Nanobody swaps against a Streptomyces pyridoxamine 5'-phosphate oxidase

An aspartate with two arginines nearby marks this site on the target, pyridoxamine 5'-phosphate oxidase from Streptomyces. It lies on a strand, near the end of a positively charged helix. The binder is a 120-residue nanobody. Every structure and binding effect described here comes from computation, not experiment.

Target sequence: MSDLVNEPGPAVRLRLAEEKNVWLCTVRPDGSAHVTPVWFVYQNSRWWIGSDQSSVKVRNIRKEPRVSLALEDGRFPVVAEGDALLIRDGFPREVVTAFEHKYGWDVSAPTRPGSKRVLLEVHVRRWLLAGTAQ

Starting binder: QLQLVESGGGLVQAGGSLRLSCTASGFSKTMGWFRQGPGKEREFVASIFLRIGVTYYADSVKGRFTISRDNAKNTLYLQMNSLKSEDTAVYYCAASKTATVLTLEDVDYWGKGTRVTVSS

The predicted pose of the binder on its target:
Amino acid sequence: MSDLVNEPGPAVRLRLAEEKNVWLCTVRPDGSAHVTPVWFVYQNSRWWIGSDQSSVKVRNIRKEPRVSLALEDGRFPVVAEGDALLIRDGFPREVVTAFEHKYGWDVSAPTRPGSKRVLLEVHVRRWLLAGTAQ
Amino acid sequence: QLQLVESGGGLVQAGGSLRLSCTASGFSKTMGWFRQGPGKEREFVASIFLRIGVTYYADSVKGRFTISRDNAKNTLYLQMNSLKSEDTAVYYCAASKTATVLTLEDVDYWGKGTRVTVSS
Repeated sequence: MSDLVNEPGPAVRLRLAEEKNVWLCTVRPDGSAHVTPVWFVYQNSRWWIGSDQSSVKVRNIRKEPRVSLALEDGRFPVVAEGDALLIRDGFPREVVTAFEHKYGWDVSAPTRPGSKRVLLEVHVRRWLLAGTAQ
Repeated sequence: QLQLVESGGGLVQAGGSLRLSCTASGFSKTMGWFRQGPGKEREFVASIFLRIGVTYYADSVKGRFTISRDNAKNTLYLQMNSLKSEDTAVYYCAASKTATVLTLEDVDYWGKGTRVTVSS
């Protein structure tokens, strides 16, 4: 049985703390895949991702909250499948602090004047940690 | 079009309990409860993302209120324990077509509300 809805072990948690980028897969309204690299923190058993409110990934998630996340190194795969919830207001302080620590960056700050940020709170349904690129 | 019908409001003494119900006529991704006290703005109380059951609560009600749902009856509940006079409000069932931690701007459908009065 693969480990469904398990907390990742120490080695995976270390990679989540240290690795800078994750590939986020979302589903477009027509059912096609969209994949884009994003910054993230993994905290409180959740992935947290900041995004512009008007981005393709946010528009996709509004219609279909199921997402996949994959770290970059396919030799030692770390893949999570889960549901993304949108947070418009009241970004958790500990998450904002974690982004500042990891990236030196305020996840809540607009990227340009007049733009709005949202935070994606991803609840993992399944970890896919087996297999390696061949 | 989705219709939301609340019930279960009433008069209760401080320290008491009350259970609100909301029956939905259709599908949504998120449901929740808001409340509006006398002379106040409508404020968030609790929400649940229906697909996976994740819940979120306002700080003022954490540990005292529990949101839940009965999928078979398409009914949302709010169990309110250890009620305080400041919980006096009209309670509104809310639903969103988006998977979100509900804010007022996310709500697509509102119920008519049910009044809860907590006497001291």

Numbering runs sequentially along each chain, not by an antibody scheme. All swaps are in the binder, and each trial starts from, and is compared with, the best design so far.

1. Problem: Binder Thr100 hydrogen-bonds to the backbone of target Leu86. What does Thr100Leu do to binding? Solution: It greatly weakens predicted binding and is dropped. No reliable bound structure emerges. Leucine has no hydroxyl, so losing that hydrogen bond is a plausible cause.

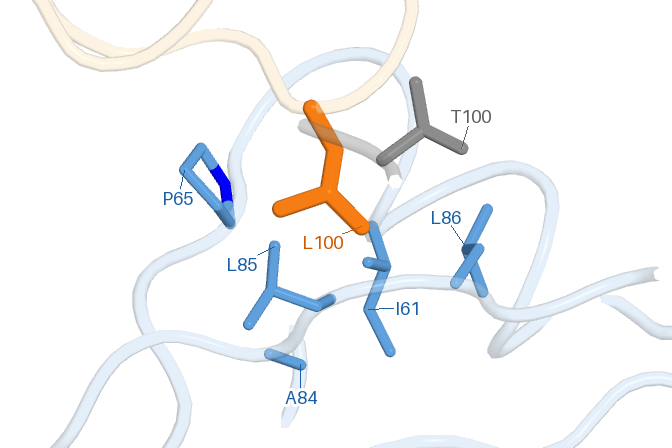
Thr100Leu near target Leu85 and Leu86, with the old side chain gray, the new one orange and target residues blue. In every panel, a dashed line is a polar contact in that particular model; the description keeps to bonds found in a majority of the models.

2. Problem: Binder Arg51 forms a salt bridge with target Asp83 and rests against Arg66, close to the like charges of Arg66 and Arg125. Does Arg51Asn leave affinity intact? Solution: No, predicted affinity drops, so arginine stays. Asparagine only grazes target Pro65 and Asp83. The salt bridge apparently outweighs any repulsion.

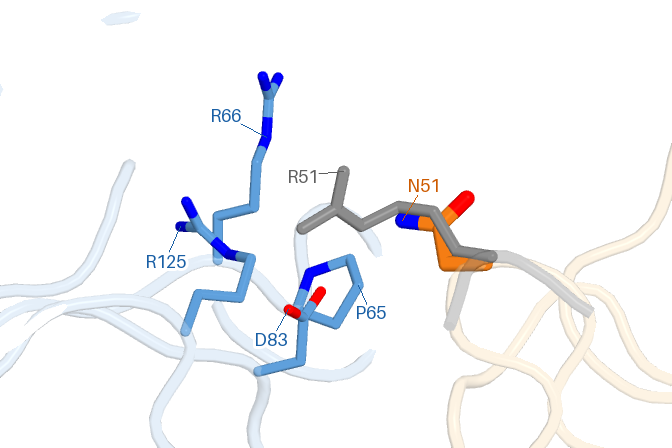
Arg51Asn near target Arg66, Asp83 and Arg125.

3. Problem: Binder Thr98 lies against target Arg62, while Thr103 skims target Arg88 and Asp89. How would you characterise the effect of Thr98Asp + Thr103Ile? Solution: Favourable: modelled binding improves, and both swaps carry forward. Asp98 makes a salt bridge with Arg62, while Ile103 remains peripheral. A better polar partner for the basic helix probably helps, although neither swap is tested alone.

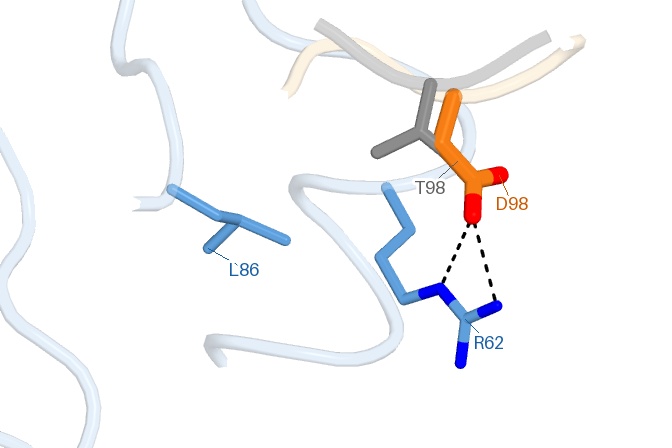
Thr98Asp near target Arg62 and Leu86.

4. Problem: Binder Lys29 hydrogen-bonds to the backbone of target Lys63. Is Lys29Tyr expected to keep, gain or lose binding? Solution: It is expected to gain binding, and Tyr29 is adopted. Tyrosine preserves the hydrogen bond and also nestles against target Lys63 and Pro65. Its broad ring likely covers this surface better than a flexible lysine can.

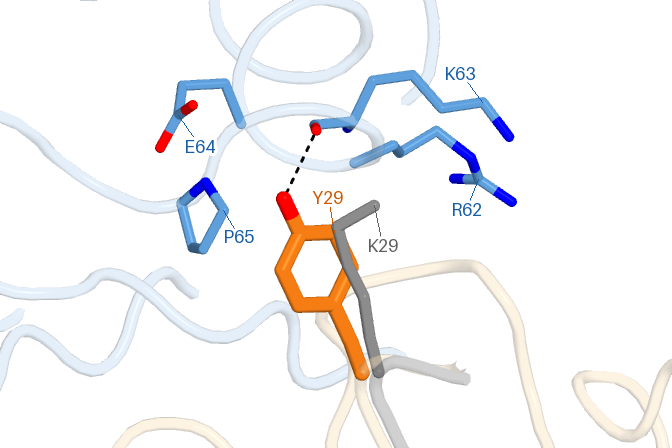
Lys29Tyr near target Lys63, Glu64 and Pro65.

5. Problem: Binder Thr30 has no lasting contact with the target. Would Thr30Asn bind more weakly or more strongly than the best design so far? Solution: More weakly, by prediction, so threonine remains. Asn30 also finds no steady partner, while binder Thr100 gains packing against target Leu86. These contacts do not explain the loss.

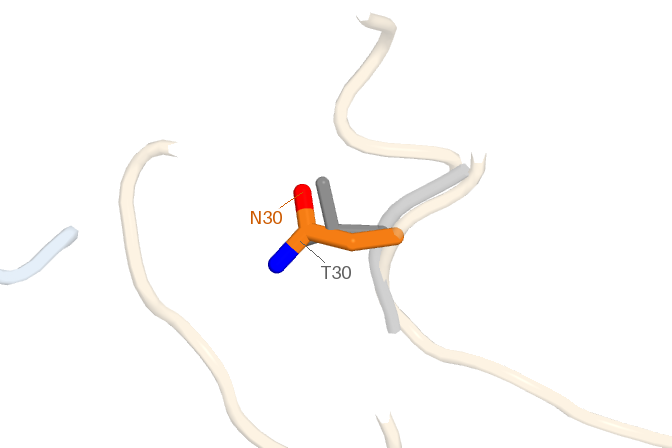
Thr30Asn, with no target residue close enough to draw.

6. Problem: Binder Arg51 still pairs with target Asp83 and leans on Arg66. Does Arg51Ile improve recognition of the target? Solution: No, computed recognition worsens sharply, and the swap is discarded. Isoleucine merely brushes target Pro65 and Asp83. A short hydrocarbon side chain seems ill suited to this charged patch, where it cannot replace the salt bridge.

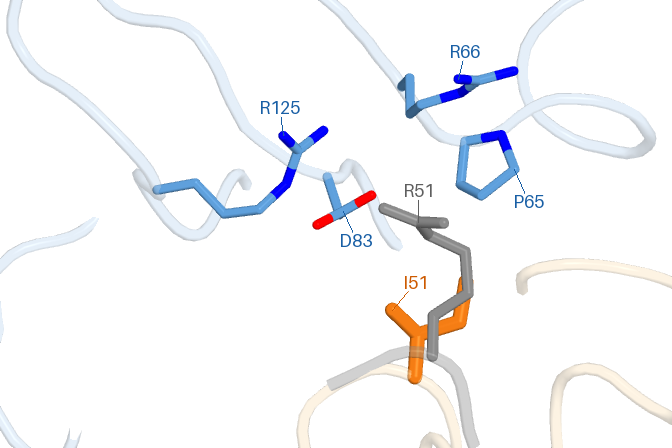
Arg51Ile near target Pro65, Arg66 and Asp83.

7. Problem: Binder Tyr29 covers target Lys63 and Pro65 and hydrogen-bonds to the Lys63 backbone. What does Tyr29Asn do to binding? Solution: It weakens predicted binding severely, so tyrosine stays. Asn29 holds no steady contact; binder Asp98 also loses target Arg62, and binder Ala99 leaves Pro65. Binder Val54 and Thr100 now meet target Leu85, with Thr100 also touching Pro65. This suggests that the binder shifts without the ring to brace it.

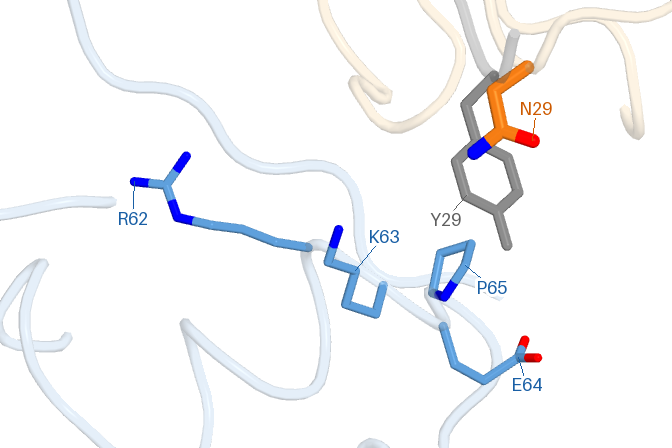
Tyr29Asn near target Arg62, Lys63 and Pro65.

8. Problem: Binder Val54 sits against target His123, and binder Lys97 grazes target Arg62. Does Val54Asn + Lys97Tyr leave affinity intact? Solution: No, predicted affinity falls steeply, and neither swap is kept. The binder cannot be placed with confidence. Lost nonpolar contact at 54 or added bulk at 97 could be responsible, but the trial cannot separate them.

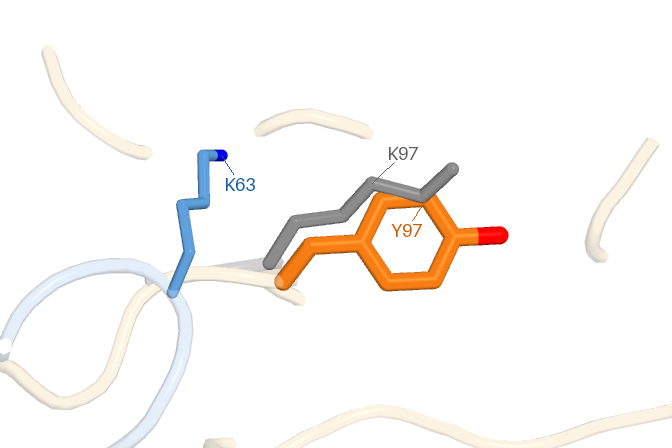
Lys97Tyr near target Lys63.

9. Problem: Binder Arg51 reaches along target Arg66 and forms its salt bridge with Asp83. How would you characterise the effect of Arg51Ser? Solution: Very unfavourable: modelled binding suffers greatly, and arginine is retained. Serine does hydrogen-bond to Asp83, but that appears a poor substitute for the charge pairing and packing, which asparagine and isoleucine also lack.

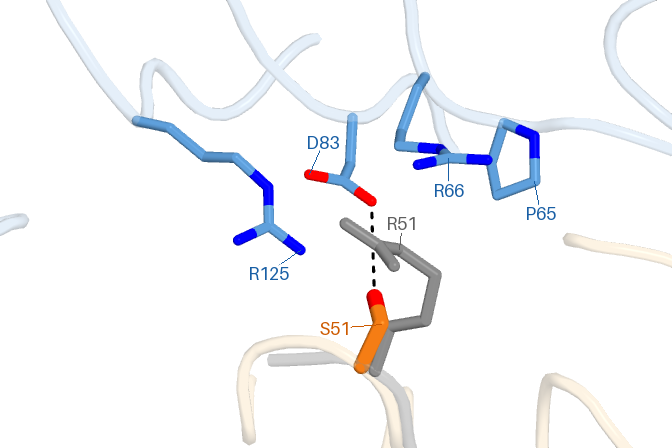
Arg51Ser near target Arg66, Asp83 and Arg125.

10. Problem: Binder Ile52 contacts target Asp83 and His123. Should we expect Ile52Val to keep, gain or lose binding? Solution: It is expected to keep about the same binding, and Ile52 stays. Valine touches the same residues, so the extra methyl group seems dispensable. Elsewhere, binder Phe49, Arg51 and Ile103 add packing against target Ala84, Pro65 and Arg88, respectively, without evident benefit.

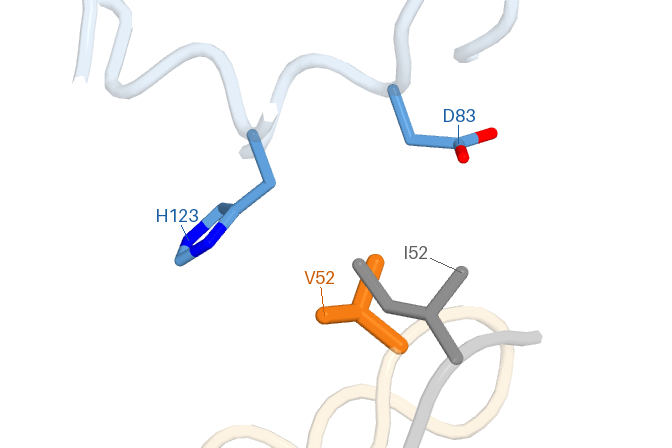
Ile52Val near target Asp83 and His123.

11. Problem: Binder Asp98 now forms salt bridges with target Arg62 and Lys63. Binder Val101 touches target Leu85 and Ile87 and pairs backbone to backbone with Leu86. Would Asp98Gly + Val101Ile bind more weakly or more strongly? Solution: Far more weakly, by prediction, so both swaps are dropped. Ile101 preserves valine's contacts, whereas Gly98 hardly reaches Arg62. Removing the side chain at 98 is the likelier cause, though that swap is not isolated.

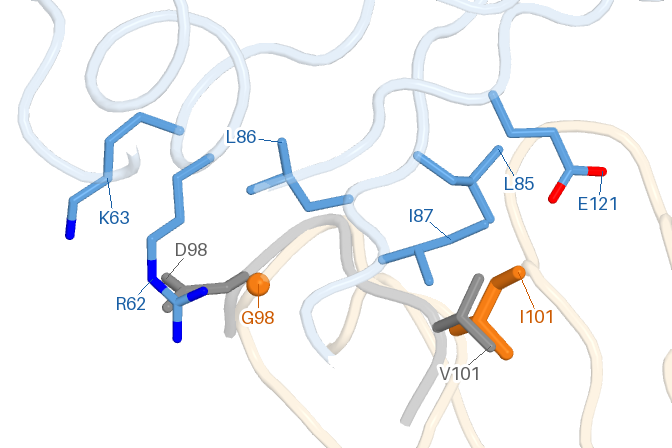
Asp98Gly + Val101Ile near target Arg62, Lys63, Leu85, Leu86 and Ile87.

12. Problem: Binder Phe49 lies across target Pro65, Asp83 and Leu85. Does Phe49Ile improve recognition? Solution: No, computed recognition is much worse, and the swap is set aside. No dependable bound arrangement is found. A smaller, branched side chain probably cannot span this patch as a flat ring does.

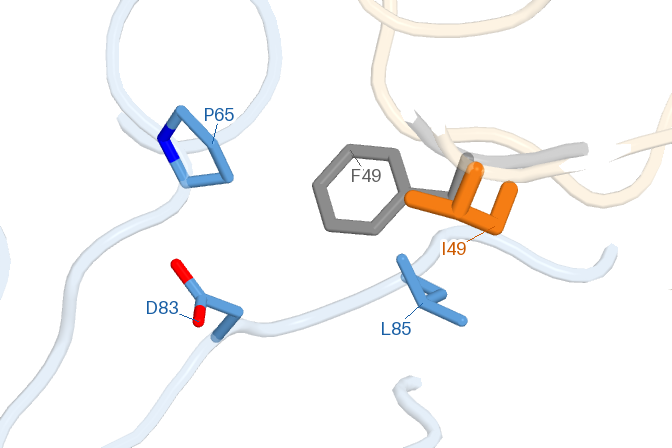
Phe49Ile near target Pro65, Asp83 and Leu85.

13. Problem: Binder Asp98 rests on target Arg62 and pairs its charge with Arg62 and Lys63. What does Asp98Asn do to binding? Solution: Nothing notable; predicted binding holds steady, and Asp98 stays. Asparagine still rests on Arg62 and hydrogen-bonds to Lys63. Binder Thr100 gains packing with target Leu86, as do binder Ile103 and Glu105 with target Arg88. A polar group of this shape may matter more than its charge.

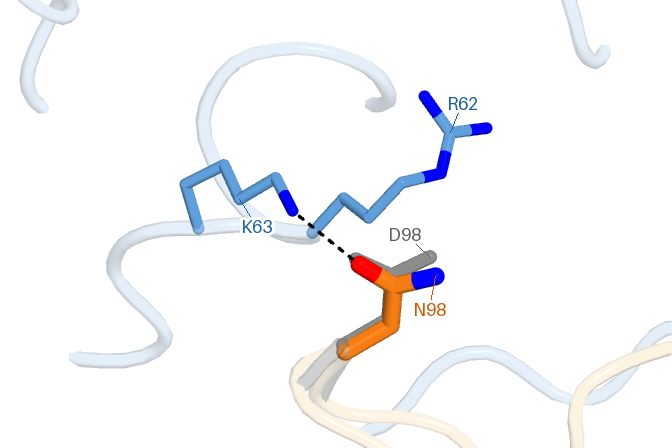
Asp98Asn near target Arg62 and Lys63.

14. Problem: The ring of binder Phe49 spans target Pro65, Asp83 and Leu85. Does Phe49Tyr leave affinity unchanged? Solution: No, predicted affinity actually increases, and Tyr49 carries forward. It keeps those contacts and adds a hydrogen bond to Asp83, the likely source of the gain. Binder Asp98 also gains packing with target Leu86 and a salt bridge with Arg88, while binder Tyr29 loses its packing against target Lys63.

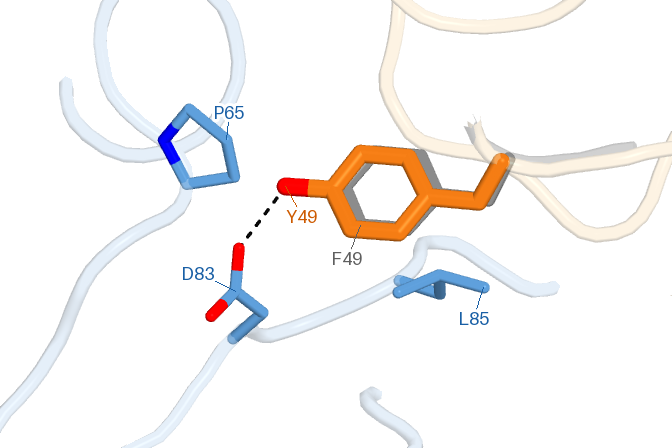
Phe49Tyr near target Pro65, Asp83 and Leu85.

15. Problem: Binder Tyr29 touches target Pro65 and bonds to the Lys63 backbone. Binder Asp98 lies against target Arg62 and Leu86, with salt bridges to Arg62 and Arg88. How would you characterise the effect of Tyr29Gln + Asp98Ser? Solution: Unfavourable: modelled binding suffers, and neither swap is kept. Gln29 retains Pro65 and bonds to the Arg62 backbone instead, while Ser98 only skims Arg62. Binder Glu105 gains a salt bridge with Arg88, apparently too little compensation. Either swap, or both, could cause the loss.

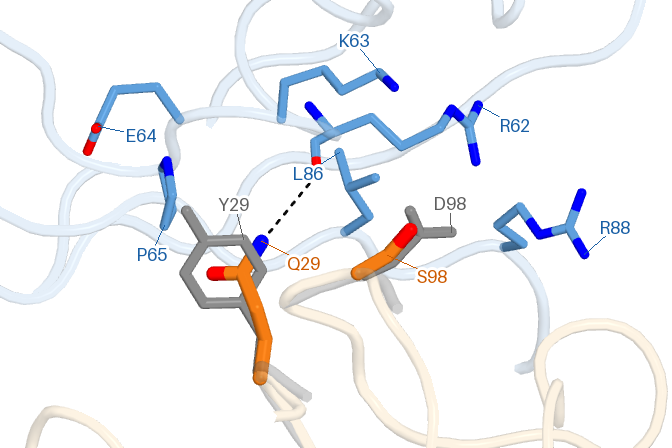
Tyr29Gln + Asp98Ser near target Arg62, Lys63, Pro65 and Arg88.

The best design overall comes from trial 14 and carries Lys29Tyr + Phe49Tyr + Thr98Asp + Thr103Ile. It is predicted to bind far better than the starting binder, and its interface is modelled with confidence.

Final binder: QLQLVESGGGLVQAGGSLRLSCTASGFSYTMGWFRQGPGKEREFVASIYLRIGVTYYADSVKGRFTISRDNAKNTLYLQMNSLKSEDTAVYYCAASKDATVLILEDVDYWGKGTRVTVSS

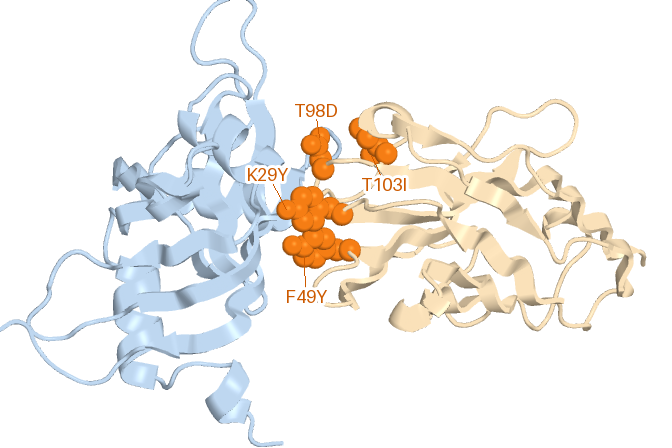
The final complex, with the target pale blue, the binder pale orange and side chains that differ from the start as orange spheres.

What does this target want? The predictions favour tyrosines at binder positions 29 and 49, each pressing on target Pro65 and supplying a hydrogen bond, and arginine at 51 to pair with target Asp83. At binder 98 they favour aspartate or asparagine facing target Arg62. Binder Ala99, Thr100 and Val101 hold the backbone of target Leu86, and threonine is much preferred to leucine at 100. Either isoleucine or valine serves at 52.

In the final model, binder Val54 also meets target His123, binder Tyr56 hydrogen-bonds to target Glu121 and His123, and binder Asp106 pairs with target Arg88, though none is tested alone. The predictions argue against losing either aromatic ring, putting a short neutral residue at 51, or placing asparagine at 30. Glycine or serine at 98 also looks risky, although that evidence comes only from paired swaps.